User: The target is the cell division protein FtsQ, from Enterobacteriaceae.

Target sequence: MTQDVNIIQSQIERLPWIKQASVRKQWPDELKIHLVEYVPIARWNDQHMVDAEGNAFSVPADRTSKQNLPMLYGPEGSENEVLQGYRDMGQVLAKDKFTLKVAAMTARRSWQLTLNNDIKLNLGRGDTMKRLQRFMELYPVLQQQAQTRRQTD

Starting minibinder: SSDEEFEALVEEVVRRNAERLKREYGVDDPSAIDVIAIVRRNVGGKEKIEVILRIGDKTVVFDGNFRRLPN

In silico complex, binder last:
Amino acid sequence: MTQDVNIIQSQIERLPWIKQASVRKQWPDELKIHLVEYVPIARWNDQHMVDAEGNAFSVPADRTSKQNLPMLYGPEGSENEVLQGYRDMGQVLAKDKFTLKVAAMTARRSWQLTLNNDIKLNLGRGDTMKRLQRFMELYPVLQQQAQTRRQTD
Amino acid sequence: SSDEEFEALVEEVVRRNAERLKREYGVDDPSAIDVIAIVRRNVGGKEKIEVILRIGDKTVVFDGNFRRLPN
């Protein structure tokens, strides 16, 4: 009975979306199961999710339909690094009412972003935060130029 | 890859505009140019590309045909 409880707990904890399980025998013939699930804040490399602590986990496809989560991409094992970049760049963008749909980091630490209005930015490698800030300063000018071209074309 | 695309676009912008960059901004050495971003957006089903450079305190923008955009 005690060994069966430990086996059941181990099997539950192998489910990709379960962070922690507690399985206890309750008299006379019941099992009490307490579960803590991972809480996703982003998709990770298409087939996974990541939580706020950088834990990557899988979910069945039907569990992803309820949330419009951002998509994060990066080398395997770089979840925390990409998540930190996503947060830092997200804070800069939020000041001007932008949100990130996609944040991708390559193995060479080059960054590519997709904003909520589907603008795609390739910031390359280097001082990414400074480059993003300068883009934000230029964006109103780029927007005005695009409108002028549509009117004259 | 995206890294190679980034570097290739920047290199081509600089190569095609070398005389303008030297004449208008005093750039003899490509390493004096800071790349800010390559911007892609879809306008009316057509991809628009802007290559944004920083030279000193000036910002210079080129389009996908490597032509200078006024700013």

Expert: Every structure and binding outcome here is a prediction, with no measurement behind it.

User: In the first step, is binding lost with R41->M/E50->L in the binder?

Expert: Yes, predicted binding declines, so the starting design remains the incumbent. L50 keeps E50's contact with the target's L142, but M41 loses R41's packing and hydrogen bond to that residue. Methionine's side chain cannot donate that bond, a plausible cost.

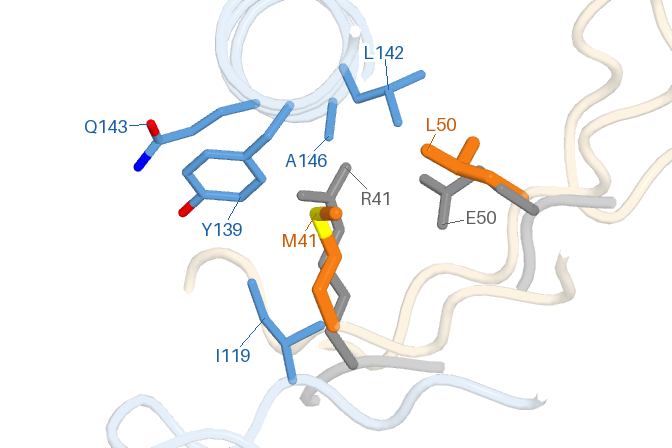
R41->M/E50->L near target I119, Y139 and L142, with old side chains gray, new ones orange and target residues blue. These views use one predicted model apiece and draw its polar contacts as dashes; some don't hold up in repeat predictions, and the text doesn't count them.

User: Tell me whether the D34->E variant gains or loses affinity.

Expert: It gains predicted affinity and becomes the incumbent. E34 keeps the salt bridge to the target's R131 and now also rests against it, probably through the reach of its extra methylene.

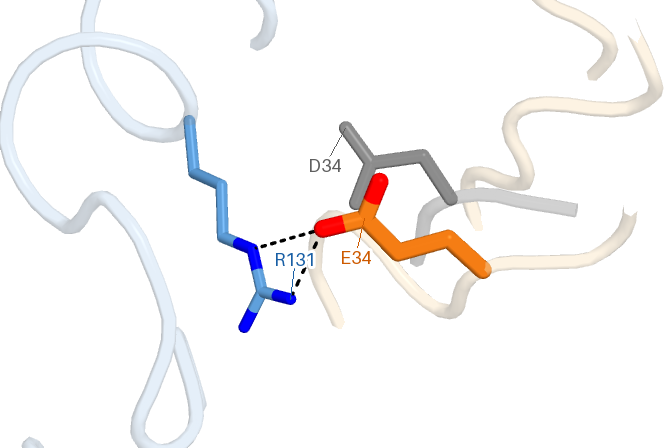
D34->E beside target R131.

User: Does I36->L/A37->K outperform the incumbent?

Expert: No, it is predicted to underperform badly. Binder I36 lay against the target's R131 and R134, while A37 grazed N122 and L123. The variant cannot be placed reliably, so repulsion between the lysine and those arginines is only a guess.

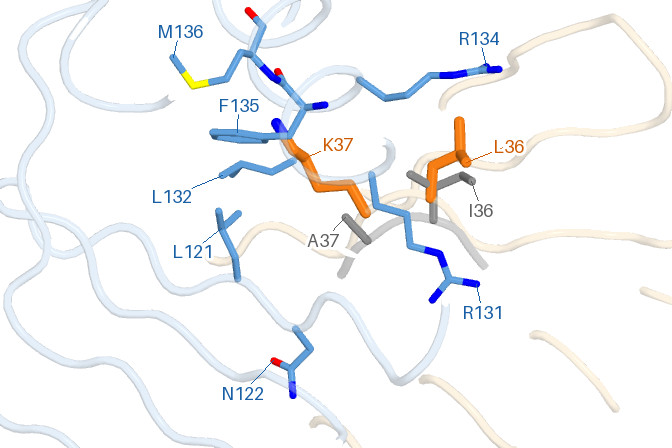
I36->L/A37->K laid onto the earlier pose, near target R131, R134 and F135.

User: Is binding lost with F6->Y/I38->K?

Expert: Yes, modelled binding declines sharply. Y6 skims the target's N122, where the incumbent's F6 has no stable contact. K38 keeps I38's backbone bond to N122 but loses its packing, and binder I52 leaves target F135. Neither swap can be blamed alone.

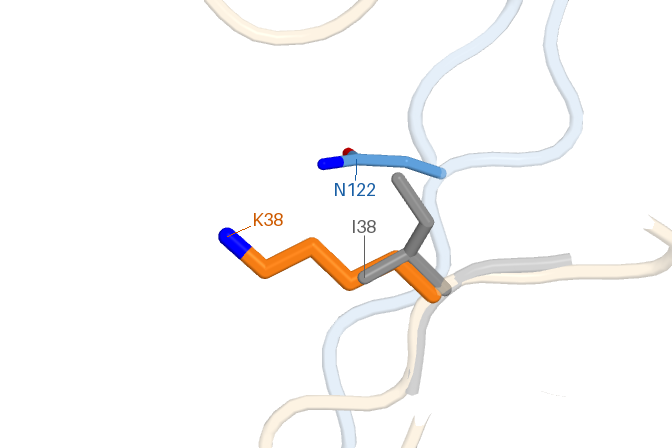
I38->K beside target N122.

User: Does I36->R/V43->T gain or lose affinity?

Expert: It loses a great deal of predicted affinity. I36 touched the target's R131 and R134, and V43 its A146. No dependable pose emerges to explain the loss, though a third arginine there could be repelled.

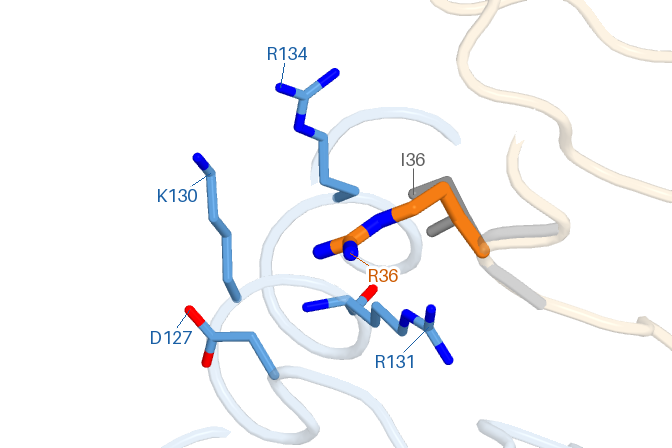
I36->R laid onto the earlier pose, near target R131 and R134.

User: Does E50->D/N71->Q outperform the incumbent?

Expert: No, they are predicted to perform alike, so the incumbent stays. D50 sits more firmly on the target's L142, and position 71 shifts from its L138 to V141. Added packing may offset binder P70's lost hydrogen bond to target Q145.

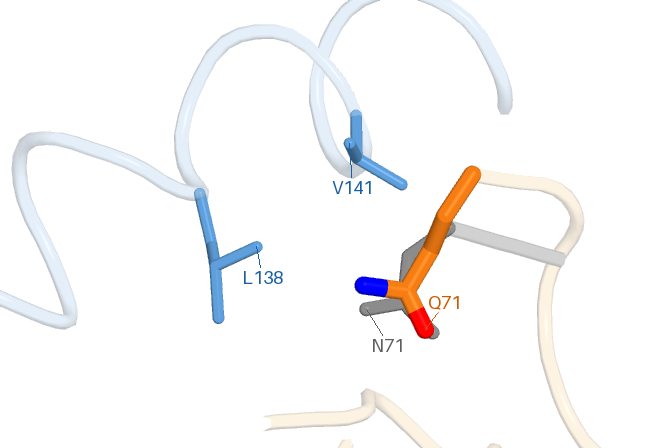
N71->Q near target L138 and V141.

User: Is binding lost with K48->Y/E50->N?

Expert: No, predicted binding improves, and both swaps carry forward. K48 had no lasting contact, whereas Y48 lies across the target's Q145, A146 and R149. E50 only brushed target L142; N50 packs there and hydrogen-bonds to Q145, as binder R41 now does too. A broad ring beside a small amide seems to suit this helix.

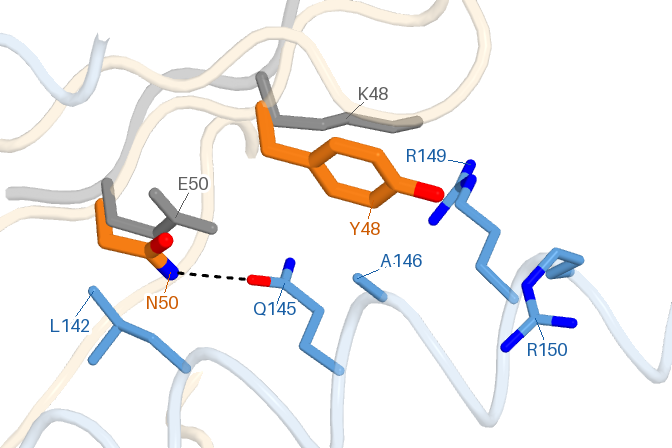
K48->Y/E50->N near target L142, Q145, A146 and R149.

User: Tell me whether V35->P/A37->M gains or loses affinity.

Expert: It gains computed affinity and becomes the incumbent. Where A37 made slight contact, M37 nestles against the target's L123, R134 and F135, plausibly filling a largely hydrophobic space. P35's backbone hydrogen-bonds to target R131, which V35 only grazed. Either swap could contribute.

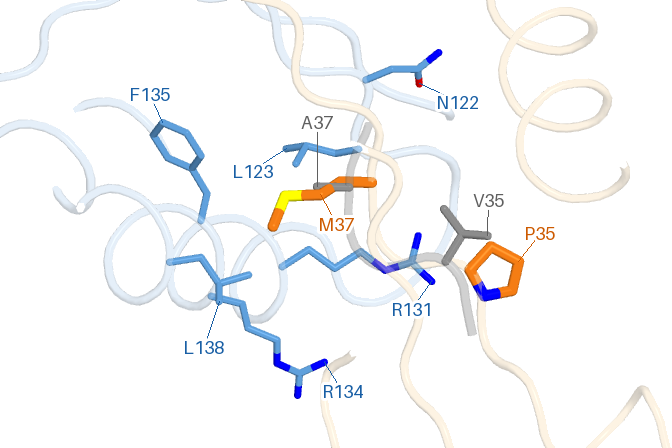
V35->P/A37->M near target L123, R131, R134 and F135.

User: Does K46->D/N50->M outperform the incumbent?

Expert: No, it underperforms in the prediction. D46 removes a positive charge near the target's R149, but M50 loses N50's hydrogen bond to Q145. M50 still touches target L142, while binder V39 and R41 let go of it. Those losses may outweigh any relief from repulsion.

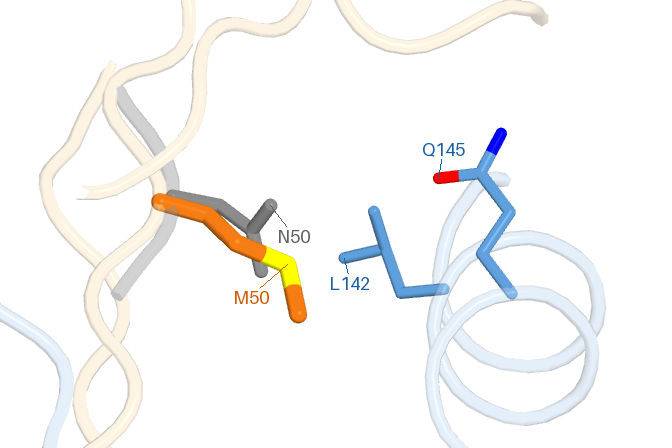
N50->M near target L142 and Q145.

User: Is binding lost with V61->I?

Expert: No, predicted binding is preserved, and the incumbent keeps V61. Isoleucine retains the contact with the target's L138 and adds L142, without evident benefit.

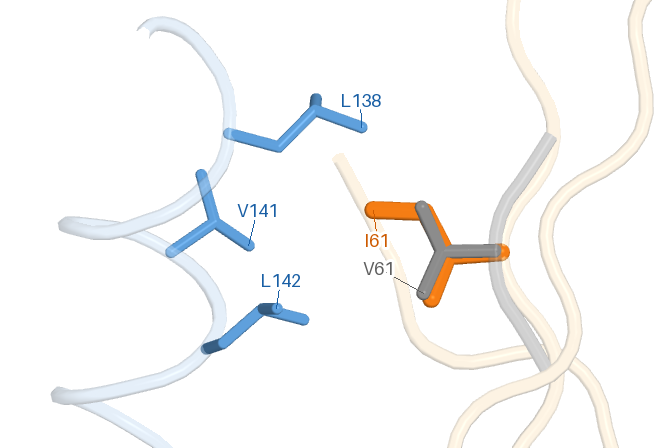
V61->I near target L138, V141 and L142.

User: Does F6->L/I36->A gain or lose affinity?

Expert: Neither; expected affinity is about the same, so the incumbent stands. L6 keeps F6's contact with the target's N122 but not G124. A36 hardly reaches target R131, and binder E34 and P35 lose their bonds to it. Binder M37 now leans on that arginine, perhaps compensating.

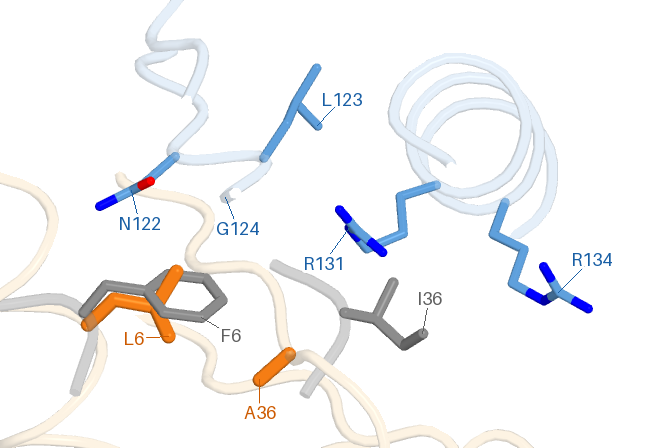
F6->L/I36->A near target N122, G124 and R131.

User: Does E7->P/Y48->W outperform the incumbent?

Expert: No, its predicted binding is far weaker. P7 forfeits E7's salt bridge to the target's R108, and proline may distort the binder's helix. W48 meets target R149 instead of Q145 and A146. This step cannot separate the two effects.

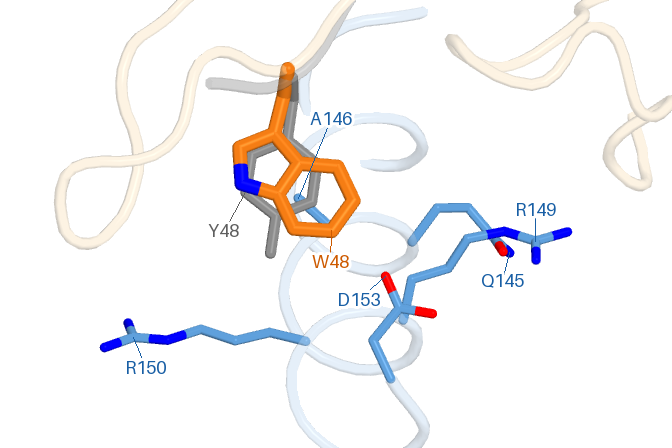
Y48->W near target Q145, A146 and R149.

User: Is binding lost with D3->R/E34->G?

Expert: Yes, computed binding declines. D3 hydrogen-bonded to the target's T106 and S110, whereas R3 crowds its like-charged R108. G34 gives up the salt bridge to target R131. Both swaps remove acids near target arginines, which probably hurts.

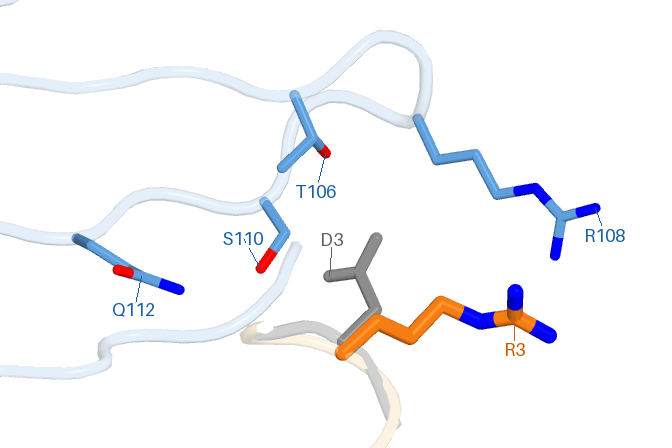
D3->R near target T106, R108 and S110.

User: Tell me whether F6->H/D63->Q gains or loses affinity.

Expert: It loses predicted affinity by a wide margin. H6 adds a hydrogen bond to the target's N122 but drops G124, and position 63 moves from skimming target Q145 to touching R150 and Q151. Losses elsewhere may matter more: binder S2 and I38 each lose a contact with N122, and R41 its bond to Q145.

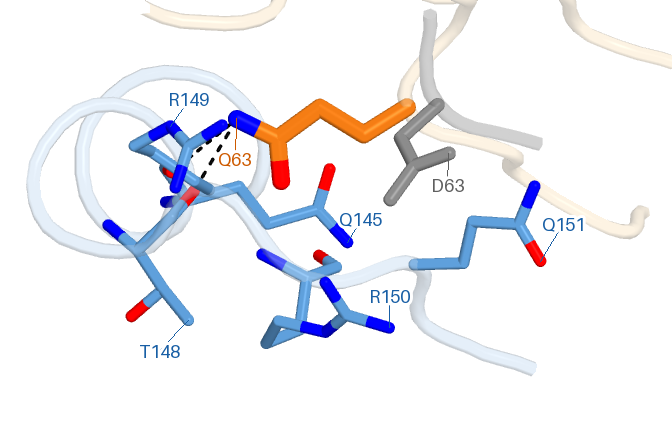
D63->Q near target Q145, R150 and Q151.

User: Does E34->P/R40->T outperform the incumbent?

Expert: No, it is expected to bind less well. T40 keeps R40's backbone bond to the target's K120, but P34 loses the R131 salt bridge. That echoes the step with G34, although neither isolates position 34.

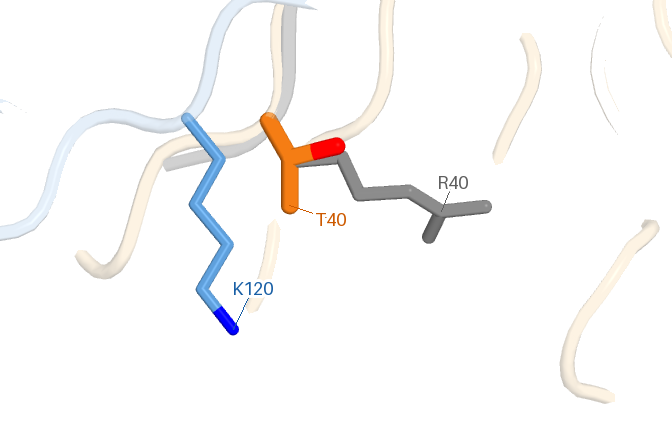
R40->T beside target K120.

User: Is binding lost with V61->L?

Expert: No, modelled binding is preserved, and the incumbent stays. Leucine rests on the target's L138 as valine does, suggesting that several branched hydrophobic side chains serve here.

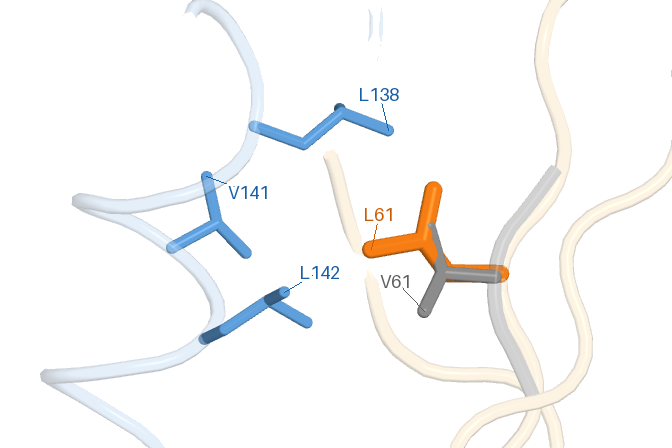
V61->L near target L138, V141 and L142.

User: Which design is best overall?

Expert: The one carrying D34->E/V35->P/A37->M/K48->Y/E50->N, which is predicted to bind far better than the start, with a confidently modelled interface.

Its sequence: SSDEEFEALVEEVVRRNAERLKREYGVDDPSAIEPIMIVRRNVGGKEYINVILRIGDKTVVFDGNFRRLPN

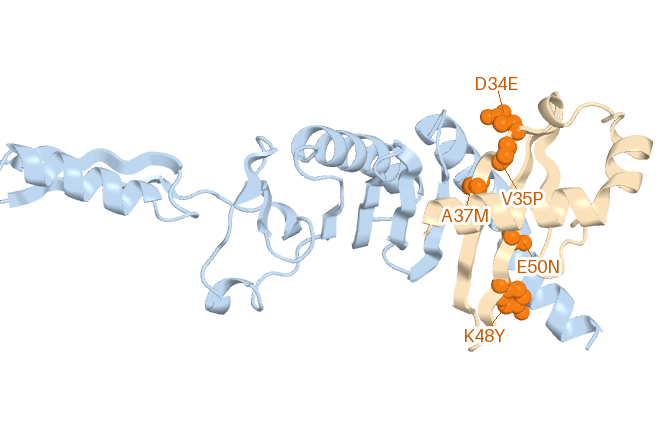
The final complex, with the target pale blue, the binder pale orange and side chains that differ from the start as orange spheres.

User: What does this target want from a binder?

Expert: The predictions favor a binder strand that pairs, through the backbones of I38 and R40, with the target's N122 and K120. Hydrophobic side chains flank that pairing: binder M37 and V39 cover target L121, L123 and F135, while binder I52 and V61 cover L138. Valine, isoleucine and leucine do about equally well at 61.

They also favor acids near the target's arginines. Glutamate at binder position 34, facing R131, is the only gain traced to a single swap. Binder E7 pairs with target R108, and D3 bonds to nearby T106 and S110. Along the target helix bearing L142, Q145 and A146, the favored binder combines packing with hydrogen bonds, using R41, Y48 and N50.

The predictions argue against losing those acids, putting hydrophobic residues at binder positions 41 and 50, or adding positive charge at 36 to 38. Tyrosine or histidine at 6, proline at 7 and tryptophan at 48 also appear only in designs predicted to bind much more weakly. All these cautions come from paired swaps, so the blame on any one residue is an inference.